# Design review: a minibinder against ribosomal protein eL22

The target was large ribosomal subunit protein eL22.

Target sequence: PDSCNDTCTCLLLLEQFLQERIKVNGKAGNLGGGVVSIERSKSKIAVNSEVPFSKRYLKYLTKKYLKKNNLRDWLRVVANTKESYELRYFQINQDEEEEEDED

Starting binder: SDEDWLQALREMIQMMYGGLSSREIDRLVARAADDVVRILVDDSLSRSDKVRLLMRVLRRVLRNVPGFSLDDAEEIADFLVDEAEN

In silico complex, binder last:
Amino acid sequence: PDSCNDTCTCLLLLEQFLQERIKVNGKAGNLGGGVVSIERSKSKIAVNSEVPFSKRYLKYLTKKYLKKNNLRDWLRVVANTKESYELRYFQINQDEEEEEDED
Amino acid sequence: SDEDWLQALREMIQMMYGGLSSREIDRLVARAADDVVRILVDDSLSRSDKVRLLMRVLRRVLRNVPGFSLDDAEEIADFLVDEAEN
């Protein structure tokens, strides 16, 4: 569907933005030579790190990307551990309405 | 809170300049702490003034850190103001 393709493109560009902007060991653009890894799927981005990674920093960069591209804030940062995060697409308005209806 | 803001600063420095030891990071945060808190709590300052003043503090504190650039000072300052406003 068209919405999936637009979402996939948005996540692809976000992946590129994160690869370029995350600064590790004094250098941006190389993810610390492998200290941080970013994996993208159709609906989410996984960020894994060999060292503790700041959730605050990841949220900040994600919001900056969305604002720069005039996109709605439809991504959420979910911490699996201090070293592992997912940026997940979700439709806040629809998901919240469905949850309320289920109750 | 003041401690949350300084913890956020510590996390940014640790992330961006991973070659620094914990002691070096703590010293850098300590050198910036009073000025960072004073600027962030000052309701008479506009957002842009806070960022500008924080950039001056961060440049002074971080200028000898390998890999530091003025773009870093702006990014850290912008980040700190966002944390204080939220």
């Amino acid at each position: 569907p068209d919405s999936c393709n637009d979402t996939c493109t948005c996540l692809l560009l976000l992946e590129q933005f994160l690869q370029e902007r995350i600064k590790v060991n004094g250098k941006a653009g190389n993810l610390g030579g492998g200290v941080v890894s970013i994996e993208r799927s159709k609906s989410k981005i996984a960020v894994n790190s060999e060292v503790p990674f700041s959730k605050r920093y990841l949220k900040y960069l994600t919001k900056k990307y969305l604002k720069k591209n005039n996109l709605r804030d439809w991504l959420r940062v979910v911490a699996n551990t201090k070293e592992s995060y997912e940026l997940r697409y979700f439709q806040i308005n629809q998901d919240e309405e469905e949850e309320e209806d289920e109750d | 809170s003041d401690e949350d803001w300084l913890q956020a600063l510590r996390e940014m420095i640790q992330m961006m300049y991973g070659g620094l030891s914990s002691r070096e990071i703590d010293r850098l945060v300590a050198r910036a702490a009073d000025d960072v808190v004073r600027i962030l709590v000052d309701d008479s300052l506009s957002r842009s003034d806070k960022v500008r003043l924080l950039m001056r503090v961060l440049r002074r504190v971080l200028r000898n850190v390998p890999g530091f650039s003025l773009d870093d000072a702006e990014e850290i300052a912008d980040f700190l103001v966002d944390e204080a406003e939220n």

All structures and binding effects described here were computed, not measured.

Variant 1. E11D/E75I/F79W changed binder residues on two helices. On helix 1, Glu11 had hydrogen-bonded to target Ser54 and paired with Arg56; on helix 4, Glu75 had paired with target Arg21 and Phe79 had rested against Arg56 and Tyr60. One would expect this variant to bind far more weakly than the starting design. It had no reliable pose, and no single swap could be blamed.

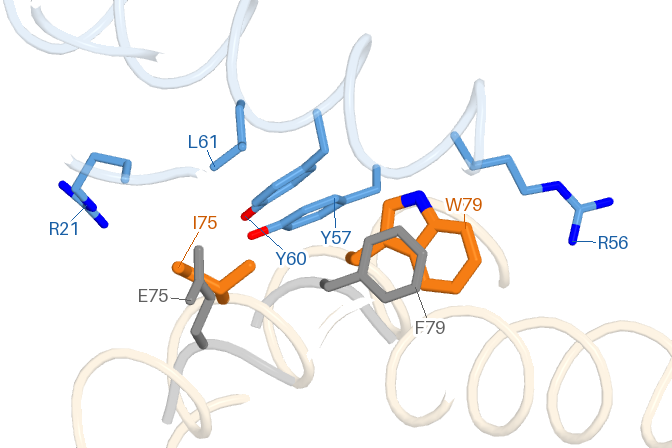
E75I/F79W near target Arg21, Arg56 and Tyr60, with old side chains gray, new ones orange and target residues blue. In every panel, a dashed line is a polar contact in that particular model; the text counts only contacts that most of the models share.

Variant 2. E11S/Y17W/D78F replaced Glu11 again, along with loop residue Tyr17, which grazed target Lys23 and Gly26, and helix 4's Asp78, which hydrogen-bonded to target Tyr60. Applied to the running best, the swaps strongly disfavored predicted binding. The binder could not be placed with confidence; losing two acids facing a basic surface may have contributed.

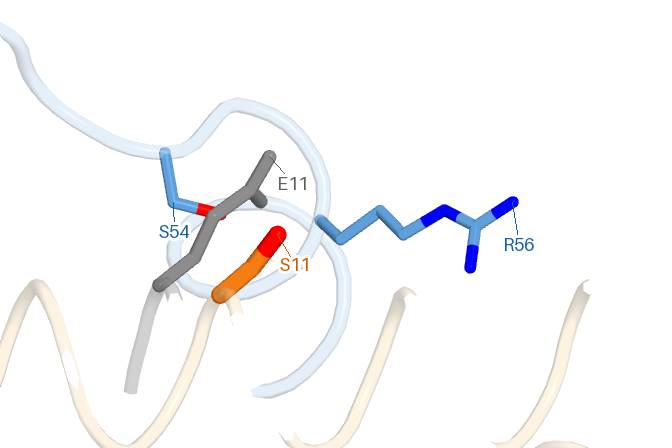
E11S beside target Ser54 and Arg56.

Variant 3. E83D shortened a helix 4 acid that lay against target Arg56 and formed a salt bridge with it. Predicted affinity rose, and this became the running best. Asp83 kept both interactions, while binder Met15 gained a backbone hydrogen bond to target Asn25 and binder Asp82 a salt bridge to Lys63. The shorter acid perhaps let the binder settle more closely.

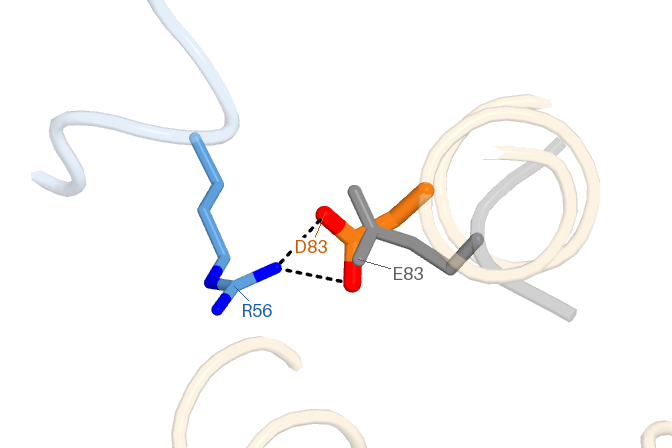
E83D beside target Arg56.

Variant 4. M16E/D82S altered helix 1's Met16, which contacted target Lys23 and made backbone bonds to Asn25 and Gly26, and Asp82, which met target Tyr60 and Lys63. The pair was predicted to be strongly affinity-reducing. No dependable pose emerged. Replacing a hydrophobic side chain with a charge beside the target loop was one plausible cause.

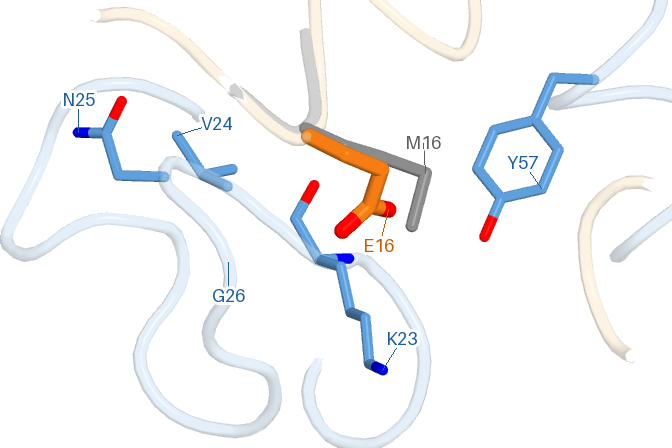
M16E laid onto the earlier design's pose, near target Lys23, Asn25 and Gly26.

Variant 5. D72E lengthened the helix 4 acid that sat against target Lys23 and paired with its charge. The variant would be expected to bind more weakly than the running best. Glu72 only brushed Lys23 and Gly26, and binder Glu75 switched from Arg21 to Lys23. Since the charge was unchanged, the extra length probably fitted this loop poorly.

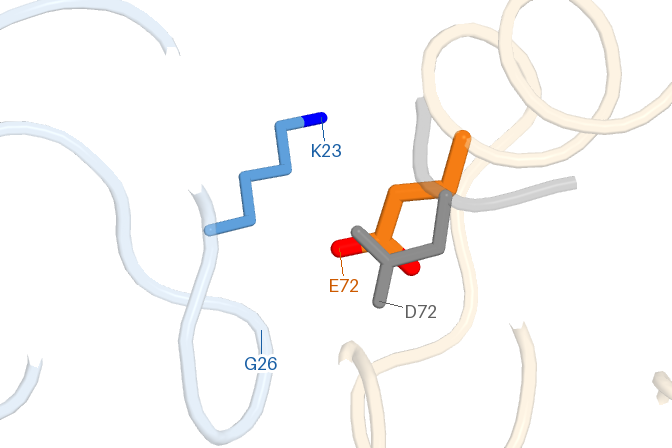
D72E beside target Lys23 and Gly26.

Variant 6. M15F/D71E/F79D changed Met15, which lay against target Phe53 and Tyr57; Asp71, which had no lasting contact; and Phe79, which covered target Arg56, Tyr57 and Tyr60. In the model, the combination heavily disfavored binding, and its placement was uncertain. A rigid ring at 15 may have crowded the site, or an acid at 79 may have spoiled hydrophobic packing.

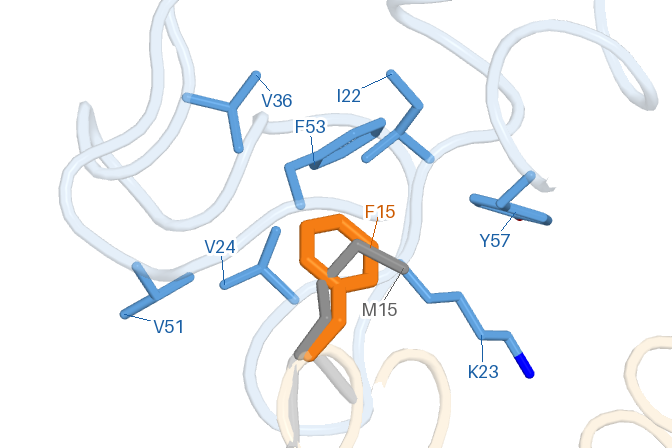
M15F laid onto the earlier design's pose, near target Lys23, Phe53 and Tyr57.

Variant 7. Y17E/F79W made Tyr17, in light contact with target Asn25, acidic and enlarged Phe79 over target Arg56 and the two tyrosines. Computed affinity fell sharply, with no trustworthy pose. Both Trp79 variants had now fared this way, suggesting limited room, although that swap was never tested alone.

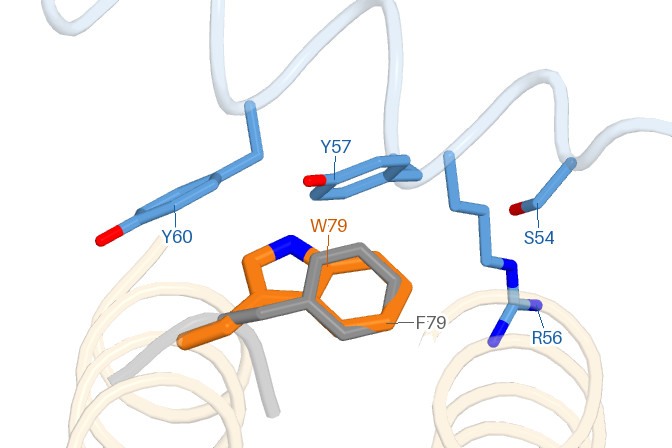
F79W near target Arg56, Tyr57 and Tyr60.

Variant 8. D78G/D83T removed two acids: Asp78 had engaged target Tyr60 and Lys64, and Asp83 had paired with Arg56. The prediction was roughly affinity-neutral, and the swaps were not kept. Gly78 scarcely reached Tyr60, and Thr83 made no persistent contact. These salt bridges seemed dispensable, perhaps because water competes well for exposed charges.

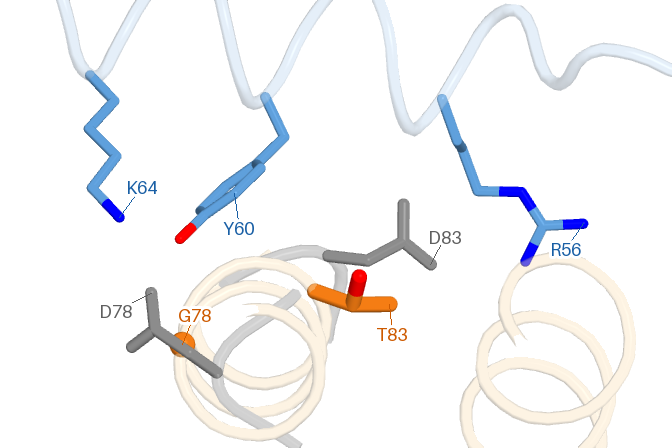
D78G/D83T near target Arg56, Tyr60 and Lys64.

Variant 9. D72N exchanged the acid paired with target Lys23 for an amide of similar size. One would expect tighter binding from this variant, which became the running best. Asn72 hydrogen-bonded to Lys23 and to the backbone of Gly26, against which it also nestled, while binder Glu75 left Arg21 for Lys23. An amide can donate hydrogen bonds as well as accept them, which probably suited the loop.

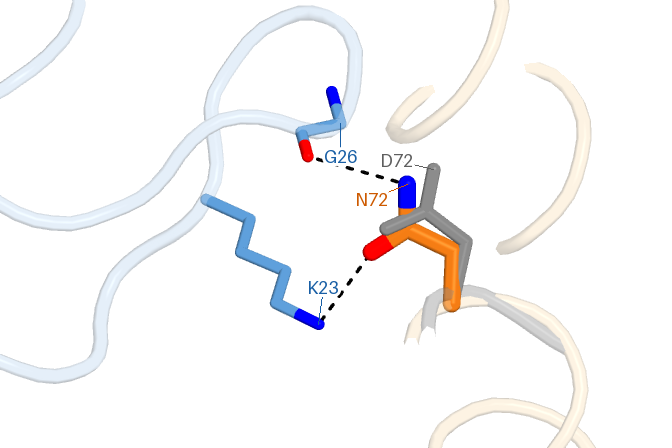
D72N beside target Lys23 and Gly26.

Variant 10. N72E/N86D replaced that amide and the binder's terminal Asn86, which grazed target Lys63. Applied to the running best, the pair disfavored modelled binding. Asp86 gained a salt bridge to Lys63, but Glu72 lost both hydrogen bonds. Given variant 5, position 72 was the likelier cause.

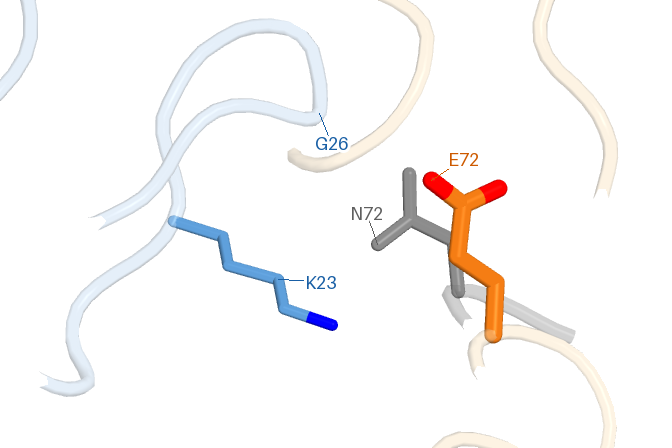
N72E beside target Lys23 and Gly26.

Variant 11. D82F put a ring in place of an acid that touched target Tyr60 and paired with Lys63 and Lys67. Predicted affinity stayed about level, and the running best was unchanged. Phe82 lay against Tyr60 and Lys63, so the added packing apparently offset the lost salt bridges.

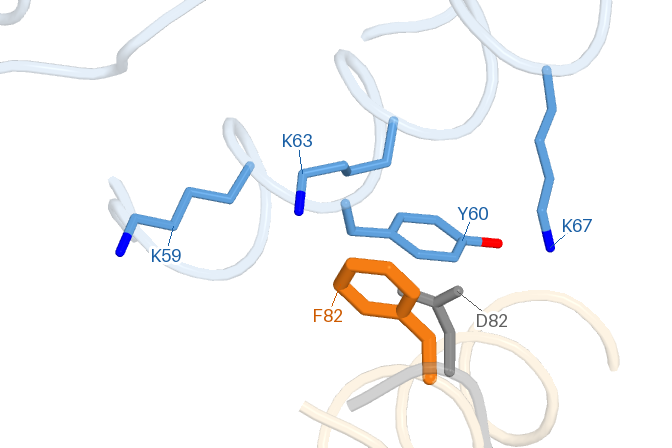
D82F near target Tyr60, Lys63 and Lys67.

Variant 12. D4E/E11V/D82E changed Asp4, whose backbone bonded to target Arg56; Glu11, hydrogen-bonded to target Ser54; and Asp82, between the same two lysines. The set was computed to be affinity-reducing. Glu4 kept its backbone bond, but Val11 could only rest against Ser54, and Glu82 paired with Lys67 alone. Since position 82 had tolerated losing both salt bridges, the missing Ser54 bond was the stronger suspect.

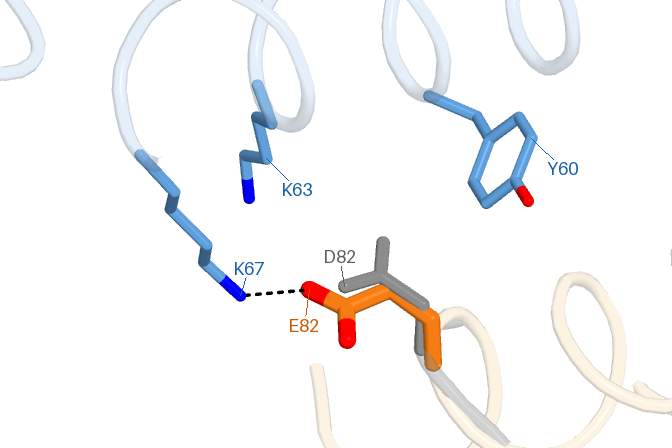
D82E near target Tyr60, Lys63 and Lys67.

Variant 13. G18N/E75I altered loop residue Gly18, whose backbone bonded to target Asn25, and Glu75, which now paired with target Lys23, hydrogen-bonded to Tyr57 and touched Tyr60. Much weaker binding would be expected of this variant. Its pose was unresolved. Isoleucine could not supply Glu75's polar bonds, and losing glycine may have strained the binder's loop.

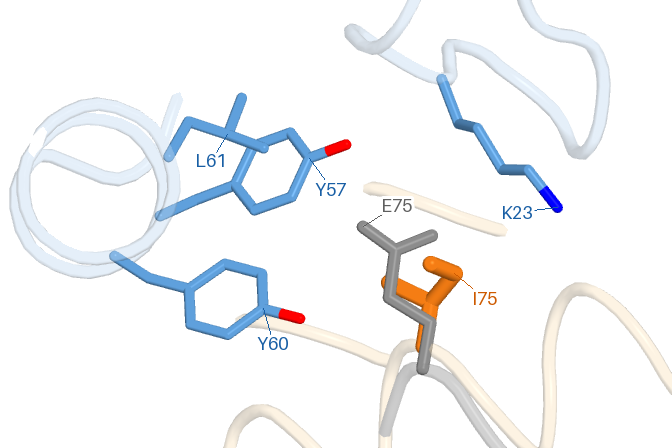
E75I near target Lys23, Tyr57 and Tyr60.

Variant 14. N72H/N86A replaced Asn72, bonded to target Lys23 and Gly26, and Asn86, at the fringe near Lys63. The swaps disfavored binding in the prediction. His72 retained the Gly26 bond but not the one to Lys23, and Ala86 had no regular contact. Histidine seemed to do only part of asparagine's job.

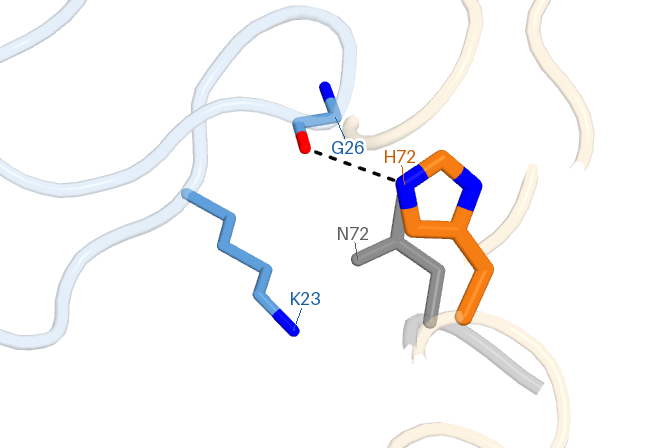
N72H beside target Lys23 and Gly26.

Variant 15. E11Q/N72F/E75R changed the binder's polar partners for target Ser54, Gly26, Lys23 and Tyr57 at once. Modelled affinity dropped steeply, and no convincing pose was found. Arg75 would have brought a positive charge toward Lys23, and the Phe72 side chain could not hydrogen-bond; either might have mattered.

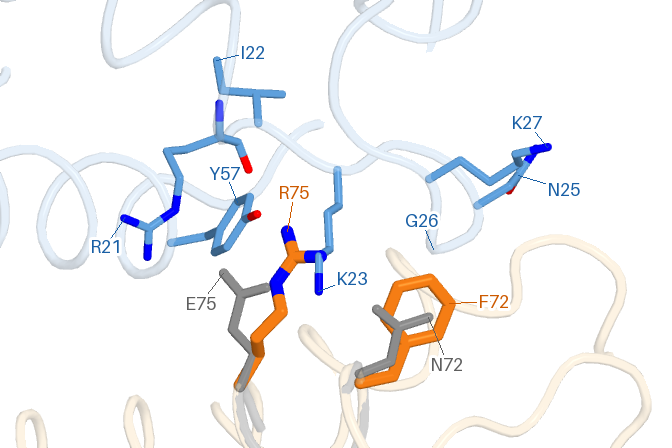
N72F/E75R laid onto the earlier design's pose, near target Arg21, Lys23, Gly26 and Tyr57.

Variant 16. G18Y/E75I/D83Q revisited Gly18 at target Asn25 and Glu75 at Lys23 and the tyrosines, and changed Asp83, by then only skimming Arg56. The computed effect was affinity-reducing. Tyr18 lay against Val24 and Asn25, Ile75 kept only its packing on Lys23, and Gln83 remained peripheral. Binder Asn72 also lost its Gly26 bond, so the new packing probably failed to repay the lost polar contacts.

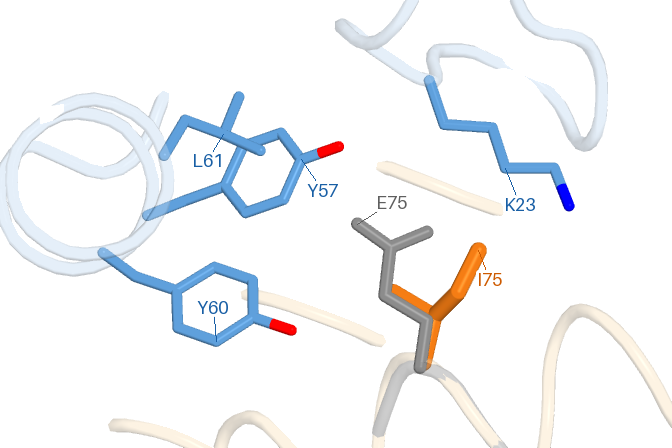
E75I near target Lys23, Tyr57 and Tyr60.

Variant 17. V37I enlarged a helix 2 residue with no sustained target contact. One would expect this variant to bind about as tightly as the running best, and it was not kept. Ile37 also stayed clear of the target, which likely explained the lack of effect.

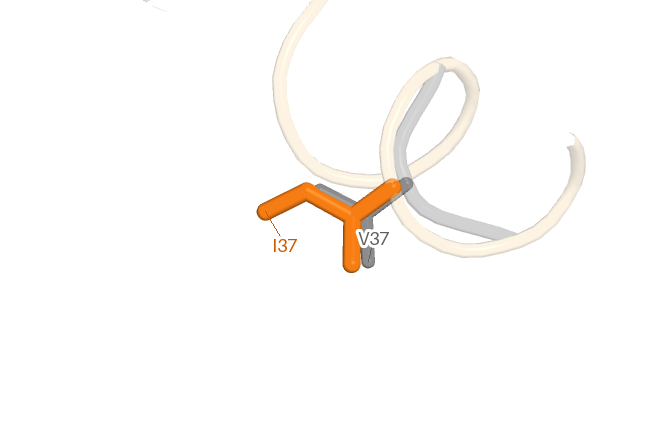
V37I, with no target residue close enough to be drawn.

Variant 18. M15Q/D71E/D78Y changed Met15, against target Phe53 and Tyr57; Asp71, glancing off target Lys23; and Asp78, bonded to target Tyr60 and Lys64. Together they favored predicted binding and were carried forward. Gln15 kept the aromatic packing and the Asn25 backbone bond, and added hydrogen bonds to the backbones of Lys23 and Ser54. Glu71 and Tyr78 made only faint contact, while binder Glu11 regained its Arg56 salt bridge. Glutamine, similar in reach to methionine but polar at its tip, offered the likeliest explanation, though no variant isolated it.

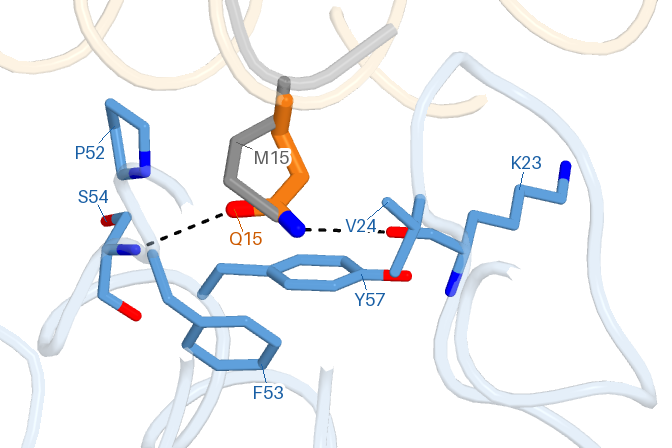
M15Q among target Lys23, Phe53, Ser54 and Tyr57.

Variant 19. F79M/D82F replaced Phe79, against target Arg56 and Tyr60, and Asp82, which now touched only Tyr60. Predicted affinity rose, and both swaps were kept. Met79 rested on Tyr60, and Phe82 on Tyr60 and Lys63. D82F had been neutral in an earlier background, so the gain may have come from flexible methionine, or from the pair fitting around Tyr60 together with Tyr78.

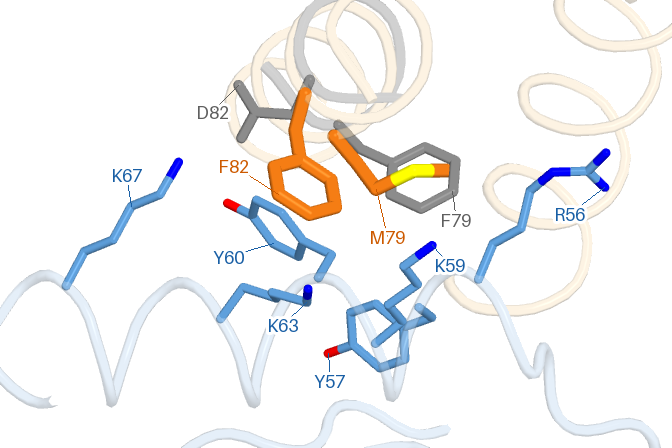
F79M/D82F near target Arg56, Tyr60 and Lys63.

The best design overall was variant 19, which carried M15Q/D71E/D72N/D78Y/F79M/D82F/E83D. It had a confidently modelled interface and was predicted to bind far better than the start.

Final binder: SDEDWLQALREMIQQMYGGLSSREIDRLVARAADDVVRILVDDSLSRSDKVRLLMRVLRRVLRNVPGFSLENAEEIAYMLVFDAEN

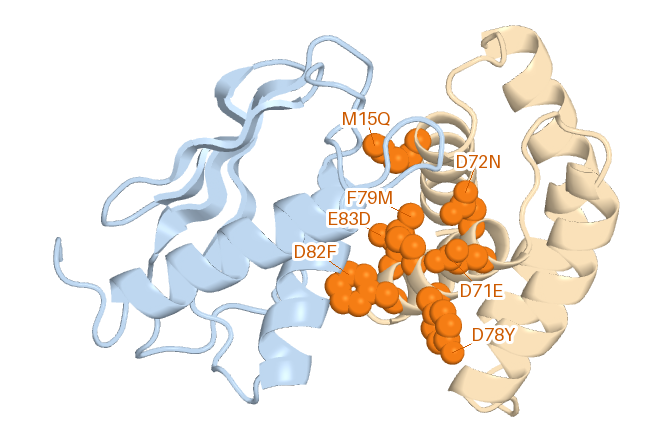
The whole final complex, with the target pale blue, the binder pale orange and side chains that differ from the start as orange spheres.

The predictions favored a binder that met the target's Lys23–Gly26 loop with hydrogen bonds and covered its aromatic residues. Binder position 72 did best with a short amide, the clearest single-swap lesson. At position 15, glutamine bridged the backbones of target Lys23 and Ser54 while lying against Phe53 and Tyr57. Binder Met12 covered Tyr57, and Met16 and Gly18 held the loop through their backbones. Around target Tyr60, the favored combination was binder Tyr78, Met79 and Phe82.

The predictions also favored keeping binder Glu11, for target Ser54 and Arg56, and Glu75, for Lys23: every variant replacing either lost ground, although always alongside other swaps. Acids at 78, 82 and 83 were more expendable, despite the many basic residues opposite. The models argued against glutamate at 72 and, less certainly because the swaps came in groups, against rings at 15 or 72, an acid at 16, arginine at 75, and tryptophan or aspartate at 79.